# Design review: a minibinder against a DUF2383 domain-containing protein

The target was a DUF2383 domain-containing protein from Eubacteriales.

Target sequence: MTTHPDTLNLLRETDLGVQMGLYTFDQLLDRIKDDRLKQIVTASRNDHRRLQGELRDLIKGYGSYEEDPSLMTKAMAWMTGNMKMSMDDSDQTAADIITRGCDMGTKTLYKYMNQYDHADLSVRDTARKLIAAEEDLEKQLHPFL

Starting binder sequence: QRVPESLKEEITEPASVIVEHGYDDFLEDQVEEVADAFPDLAEFLRELLDRLRRARRRRRRRR

Structure prediction before any mutation:
Amino acid sequence: MTTHPDTLNLLRETDLGVQMGLYTFDQLLDRIKDDRLKQIVTASRNDHRRLQGELRDLIKGYGSYEEDPSLMTKAMAWMTGNMKMSMDDSDQTAADIITRGCDMGTKTLYKYMNQYDHADLSVRDTARKLIAAEEDLEKQLHPFL
Amino acid sequence: QRVPESLKEEITEPASVIVEHGYDDFLEDQVEEVADAFPDLAEFLRELLDRLRRARRRRRRRR
Repeated sequence: MTTHPDTLNLLRETDLGVQMGLYTFDQLLDRIKDDRLKQIVTASRNDHRRLQGELRDLIKGYGSYEEDPSLMTKAMAWMTGNMKMSMDDSDQTAADIITRGCDMGTKTLYKYMNQYDHADLSVRDTARKLIAAEEDLEKQLHPFL
Repeated sequence: QRVPESLKEEITEPASVIVEHGYDDFLEDQVEEVADAFPDLAEFLRELLDRLRRARRRRRRRR
């Protein structure tokens, strides 16, 4: 029995999406001033950490290896977060960064789910959980724009 | 808003990593995202992206 390449490809892209989100949250949380905004982002970071655990279990189960959250992923996260906060260190900028990331993340993940349409249900279900978490986060951030 | 010189120095390495891994489109998205609020940063990023693409193209031609 062999694993369909779509399963491994979707798993990899979903894992990278979660890593990107977590690196972005870690950069921004210490810079957020409003307590409500900080609580919202902290709760989402916890949700993303739970999804990261699920993805690691799936990766192990498929006999695969999680890619190093690599120089590339850290570079992308730095440009998403720290670069923009260095220009304007405000909660409005933080909310803008995160909501734009949610839009890009959900769009990208839907495209991969369509592209890798033979992926196993377990991986597809996890990708849907990430999409739902990002959509919920974006809605909660609207008042801070 | 003017881009701090220290920030210009900090941008180059992450941008180079992104372009080397073939994720140029991400950097184009960043240019577009910041263009409205930070036009000087968008200009710097566009110029940097163009330079990095030229350098990558020259390396690939020599091989």

Every structure and binding outcome described here came from computation, not from experiment.

## Trial 1

Changing binder Asp40 to Glu and Leu41 to Val, both in helix 3, was predicted to impair binding severely. Asp40 had made no steady contact, whereas Leu41 had rested against target Met83 and Met87. The shorter valine may have left that hydrophobic patch underfilled, but the variant could not be placed reliably. The starting sequence remained the working design.

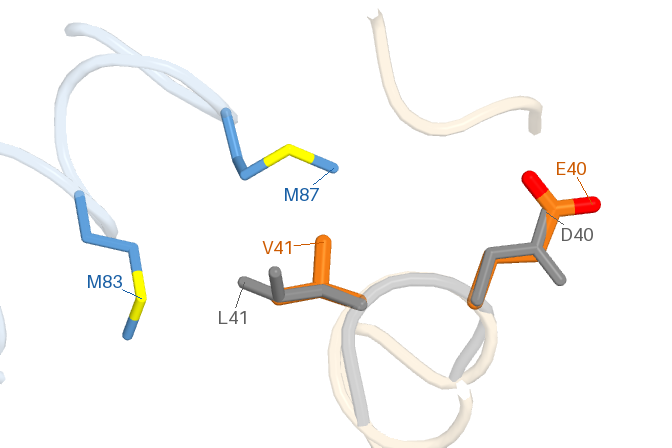
Leu41 to Val and Asp40 to Glu on the earlier pose near target Met83 and Met87, with old side chains gray, new ones orange and target residues blue. Throughout, dashed lines are the polar contacts of just the one model drawn; a bond that most other predictions lack is treated as absent in the text.

## Trial 2

In helix 2, Asp29 to Tyr and Glu33 to Asp were predicted to improve binding. Position 29, previously without a steady partner, now reached target Met104. Asp33 kept the salt bridge to target Lys84 and added one to Arg100, despite approaching the like-charged Asp96. Binder Pro14 also gained target Met79. Either the aromatic packing or the extra charge pairing could explain the gain, and both substitutions entered the working design.

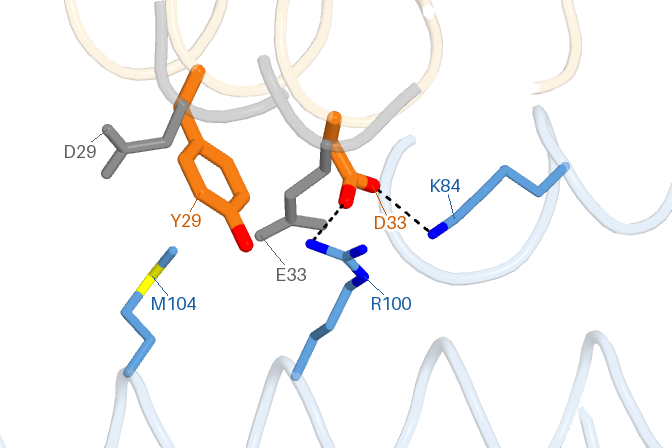
Glu33 to Asp and Asp29 to Tyr beside target Lys84, Arg100 and Met104.

## Trial 3

Asp33 to Glu, with Leu45 to Met in helix 3, greatly impaired predicted binding. Glu33 kept both salt bridges but stopped packing against target Arg100, while Met45 still met target Met83. Binder Gln30 gained target Met79, but Pro14 lost it, and Phe38 lost target Lys84 and Asp88. This suggested a wider disturbance that could not be assigned to either substitution.

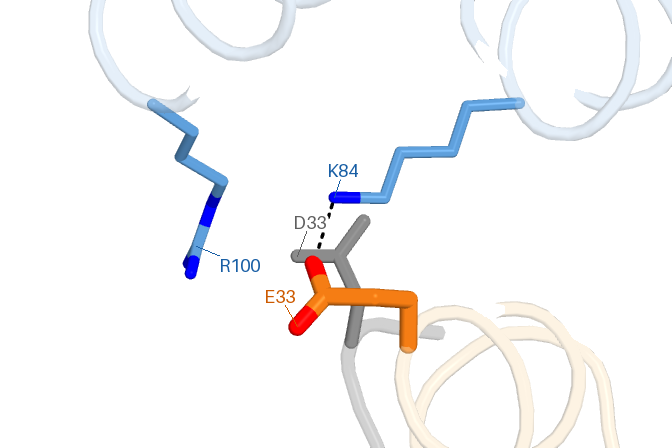
Asp33 to Glu beside target Lys84 and Arg100.

## Trial 4

Leu7 to Arg in helix 1, together with Asp33 to Gln, was predicted to impair binding sharply. No dependable complex emerged. Leu7 had touched target Ser86 and Met87, so the pair plausibly put charge into a packing site while removing the salt bridges to target Lys84 and Arg100.

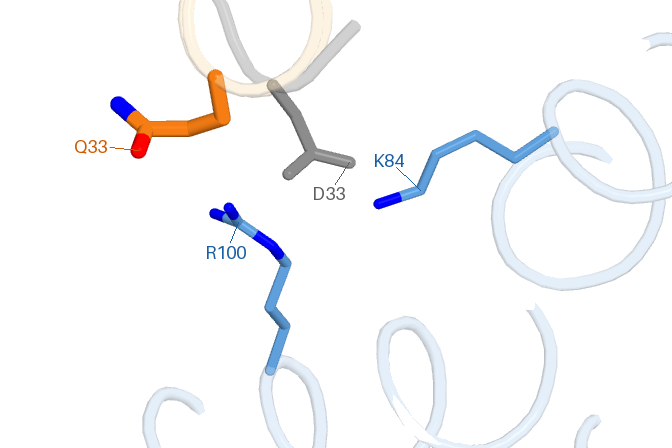
Asp33 to Gln on the earlier pose, with target Lys84 and Arg100.

## Trial 5

Val3 to Ile and Asp33 to Asn impaired predicted binding. In the binder's opening loop, either residue at position 3 only grazed target Met87. Asn33 formed hydrogen bonds with target Lys84 and Arg100 in place of salt bridges, making the lost negative charge the likelier cause.

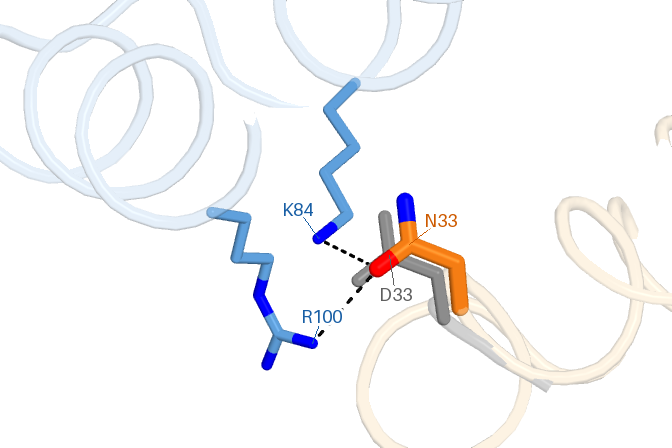
Asp33 to Asn beside target Lys84 and Arg100.

## Trial 6

Two helix 2 substitutions, Tyr23 to Ile and Tyr29 to Val, were predicted to impair binding heavily. The tyrosines had lain against target Met72 and Met104, respectively. Lost aromatic packing or the poorer helical fit of beta-branched residues might have contributed, though there was no trustworthy structure to check.

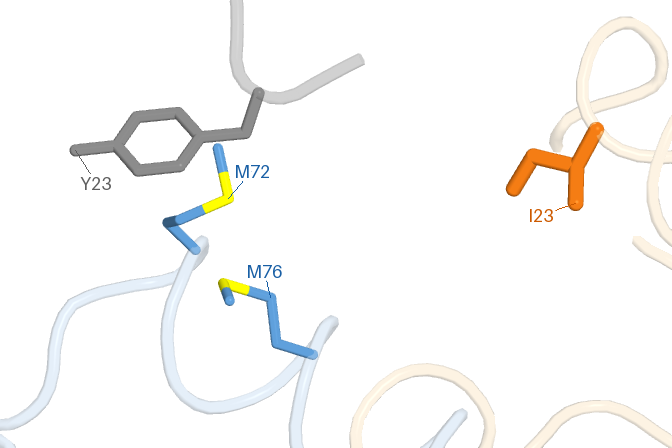
Tyr23 to Ile on the earlier pose, with target Met72 and Met76.

## Trial 7

With Tyr23 to Phe and Phe26 to Tyr, modelled binding was severely impaired. The variant had no reliable placement. In helix 2, Tyr23 had contacted target Met72, and Phe26 had met Met76 and Met79. A hydroxyl at position 26 could be costly to bury among methionines, although its effect was inseparable from removing one at position 23.

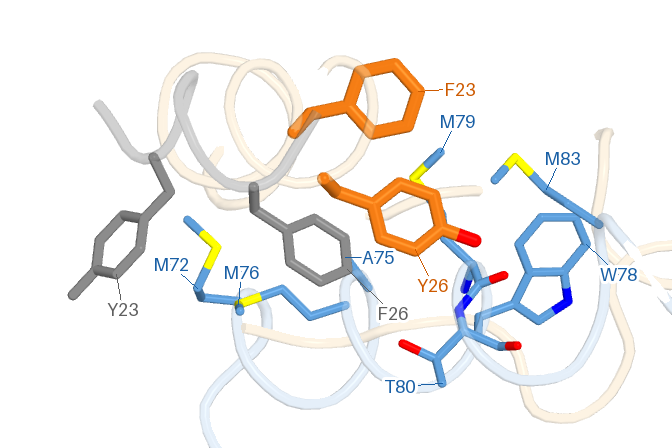
Tyr23 to Phe and Phe26 to Tyr on the earlier pose, near target Met72, Met76 and Met79.

## Trial 8

Ile18 to Phe and Phe26 to Val were predicted to impair binding greatly. From helix 1, Ile18 had fitted against target Ala75, Met76 and Met79, sharing both methionines with Phe26. Enlarging one side chain and shrinking the other probably spoiled their joint fit, though the resulting arrangement was uncertain.

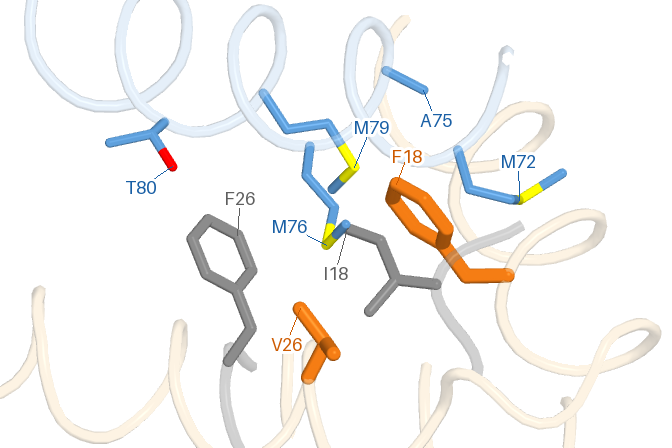
Ile18 to Phe and Phe26 to Val near target Ala75, Met76 and Met79.

## Trial 9

Combining Glu10 to Val in helix 1 with Tyr23 to Phe strongly impaired predicted binding. The original residues had touched target Trp78 and Met72, respectively, and no credible complex was obtained without them. Valine may have been too short to lie along the tryptophan, but Phe23 had also appeared in trial 7 and remained a suspect.

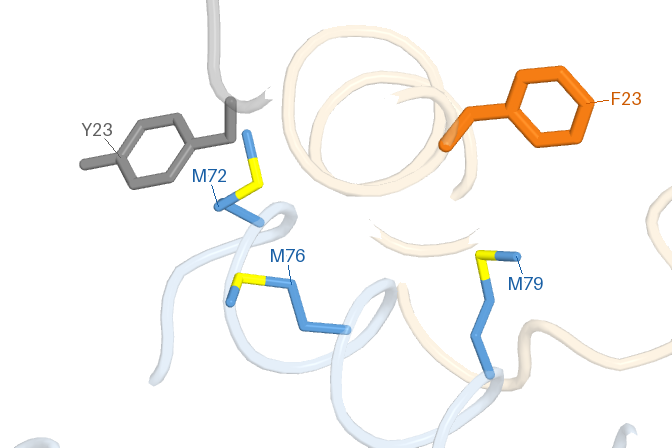
Tyr23 to Phe on the earlier pose, with target Met72, Met76 and Met79.

## Trial 10

Gln1 to Lys at the binder's tip and Val34 to Gln in helix 2 were predicted to impair binding. Lys1 preserved the packing and the hydrogen bond to target Met87's backbone, and Gln34 still touched target Lys84. Elsewhere, binder Leu7 gained target Trp78, while Pro14 and Gln30 lost target Met79 and Met83, respectively. Contacts at the substituted positions did not explain the decline.

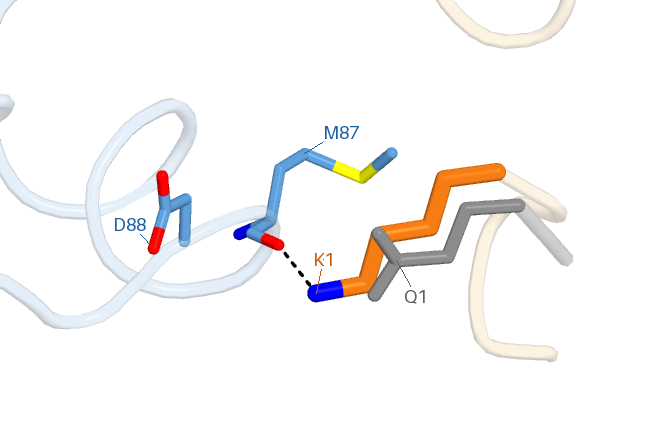
Gln1 to Lys beside target Met87 and Asp88.

## Trial 11

Predicted binding was badly impaired by Phe26 to Tyr with Leu41 to Ile. Phe26 had covered target Met76 and Met79, and Leu41 had covered Met83 and Met87. The variant's position was unresolved. As in trials 1 and 7, these methionine-facing sites seemed sensitive to altered branching or added polarity.

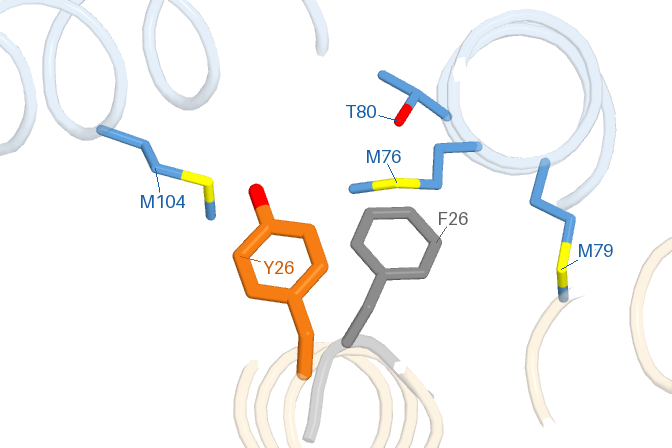
Phe26 to Tyr on the earlier pose, with target Met76, Met79, Thr80 and Met104.

## Trial 12

Ile18 to Arg and Phe26 to Asp were predicted to impair binding drastically. Both replaced hydrophobic partners of target Met76 and Met79 with charged groups, and no convincing complex resulted. The cost of stripping water from charges at a nonpolar surface was a likely reason.

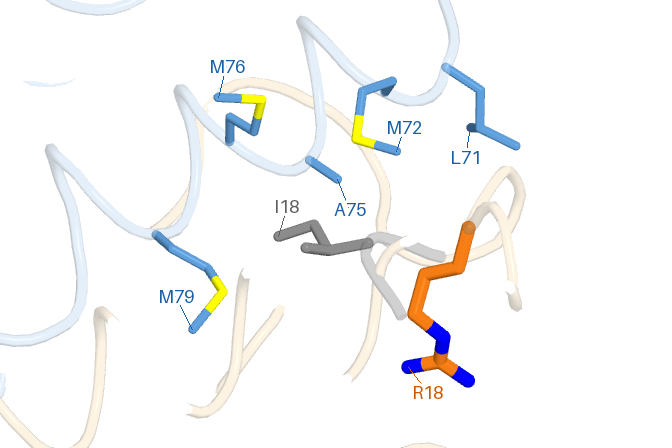
Ile18 to Arg on the earlier pose, near target Ala75, Met76 and Met79.

## Trial 13

Leu7 to Thr, paired with Phe38 to His in the loop after helix 2, severely impaired computed binding. Leu7 had contacted target Ser86 and Met87, and Phe38 had spanned Lys84, Met87 and Asp88. Neither replacement held a steady contact, and binder Asp33 stopped packing against target Arg100. Smaller, more polar residues apparently could not secure this end of the interface.

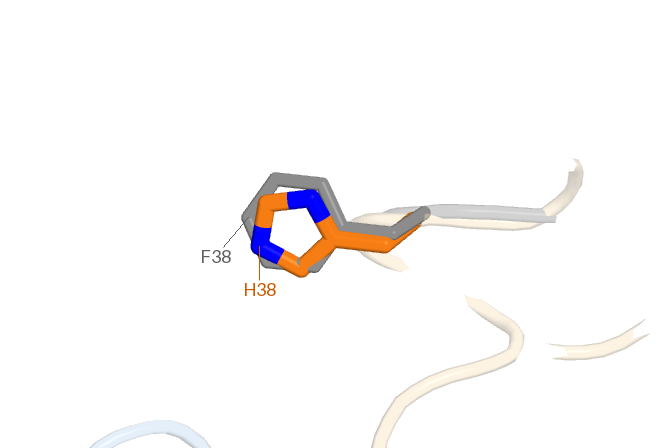
Phe38 to His, with the old binder laid onto the new pose and no target residue near enough to draw.

## Trial 14

Glu10 to Arg and Asp33 to Glu left predicted binding essentially unchanged, and the working design stood. Arg10 still lay against target Trp78, and Glu33 retained both salt bridges. Binder Pro4, Leu7 and Ile11 gained target Met87, Trp78 and Met79, respectively, while Leu7 lost Met87. Glutamate's tolerance here cast suspicion on Met45 in trial 3, unless Arg10 was offsetting a cost.

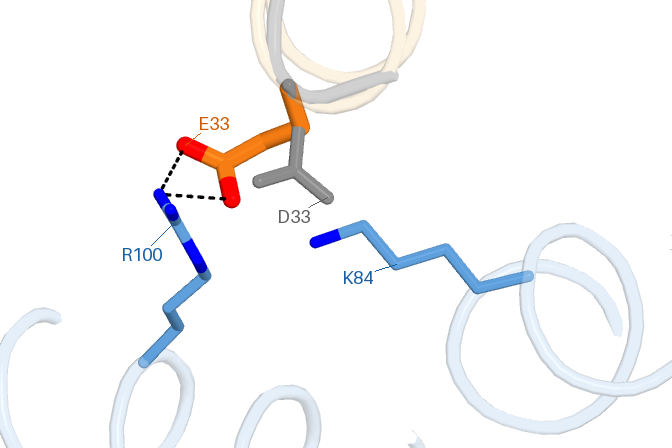
Asp33 to Glu with target Lys84 and Arg100.

## Trial 15

Glu10 to Lys, with Gln30 to Tyr in helix 2, was predicted to impair binding. The positions kept their respective target partners, Trp78 and Met83. Binder Ile11 gained target Met79, but Phe26 lost it and Leu7 lost target Met87. The bulky tyrosine may have unsettled neighbouring packing.

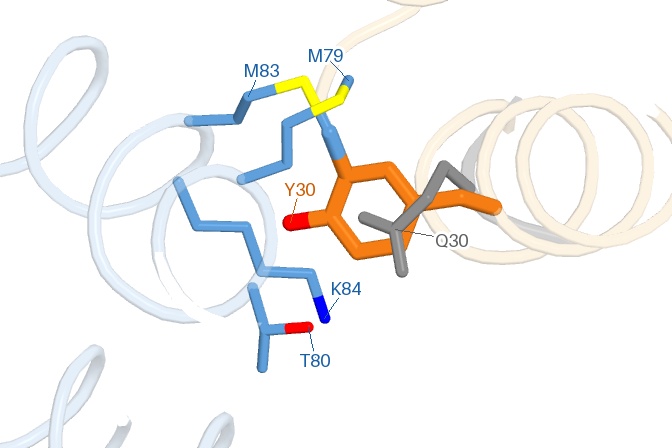
Gln30 to Tyr among target Met79, Thr80, Met83 and Lys84.

## Trial 16

The loop substitutions Gln1 to Gly and Phe38 to Asp greatly impaired modelled binding. Gln1's hydrogen bond to target Met87 disappeared, as did Phe38's contacts with target Lys84, Met87 and Asp88, and the binder sat differently. Besides removing packing surface, the pair may have introduced repulsion from target Asp88.

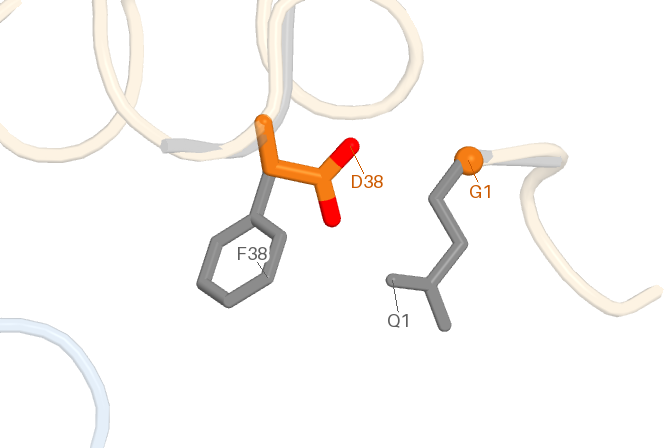
Phe38 to Asp and Gln1 to Gly, with the old binder laid onto the new pose and no target residue near enough to draw.

## Trial 17

Phe26 to His and Tyr29 to Phe were predicted to impair binding sharply. Phe29 still reached target Met104, but His26 kept only Met76, and binder Ile18 and Leu27 also lost target Met79, although Ile11 gained it. The smaller, more polar histidine plausibly loosened this hydrophobic cluster.

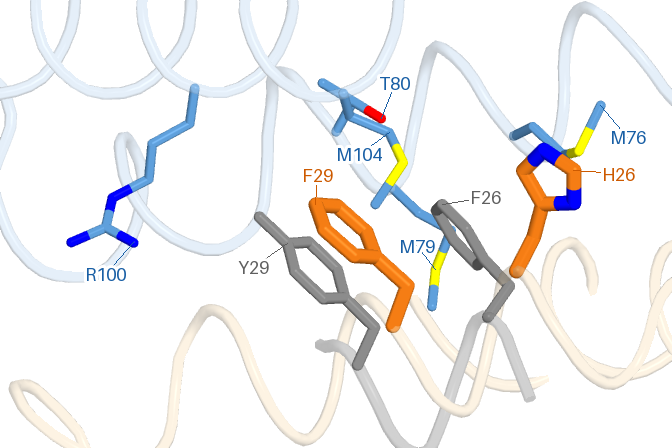
Phe26 to His and Tyr29 to Phe near target Met76, Met79 and Met104.

## Trial 18

Glu10 to Lys and Tyr23 to Gly were predicted to improve binding, and both joined the working design. Lys10 stayed against target Trp78, while Gly23 only brushed Met72. Binder Leu7 exchanged target Met87 for Trp78 and Met83, Ile11 gained target Met79, and Asp33 was no longer close to target Asp96. Removing the ring may have let the helices settle better, but neither substitution was tested alone.

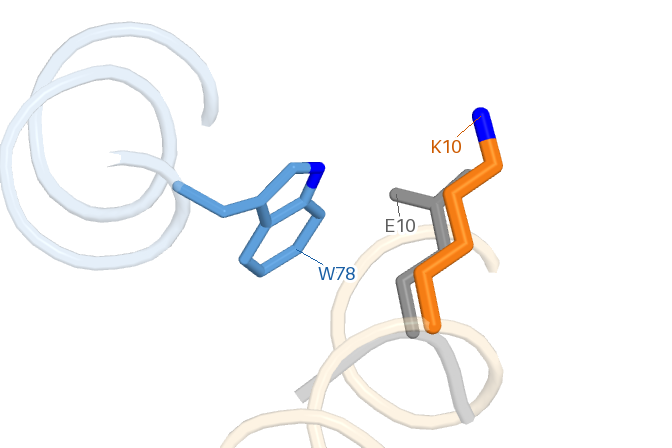
Glu10 to Lys beside target Trp78.

## The resulting design and what the target favored

The best design came from trial 18 and carried Glu10 to Lys, Tyr23 to Gly, Asp29 to Tyr and Glu33 to Asp. Together they were predicted to improve binding greatly over the start.

Final binder sequence: QRVPESLKEKITEPASVIVEHGGDDFLEYQVEDVADAFPDLAEFLRELLDRLRRARRRRRRRR

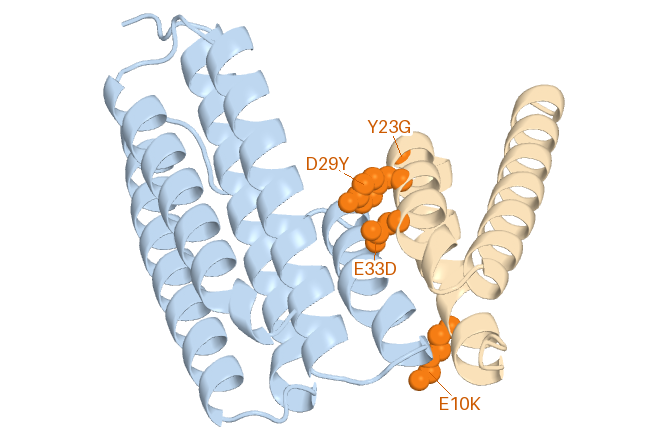
The whole final complex, with the target pale blue, the binder pale orange and side chains that differ from the start as orange spheres.

The predictions favored a closely fitted hydrophobic face against the target's methionine-rich surface. Binder Ile18, Phe26 and Leu27 surrounded target Met79, while Leu7, Ile11 and Pro14 met target Trp78. Binder Phe38, Leu41 and Leu45 covered the patch formed by target Met83 and Met87. Around this core, the favored choices were tyrosine at position 29 against target Met104, an acidic residue at 33 for target Lys84 and Arg100, and a long side chain of either charge at 10. Position 23 did not need a ring, since glycine served alongside Lys10.

The predictions argued against polar or charged replacements at binder positions 7, 18, 26 and 38, against neutralizing position 33, and against even modest reshaping of Leu41 or Leu45. Because every substitution came paired with another, these preferences for individual positions remained inferences.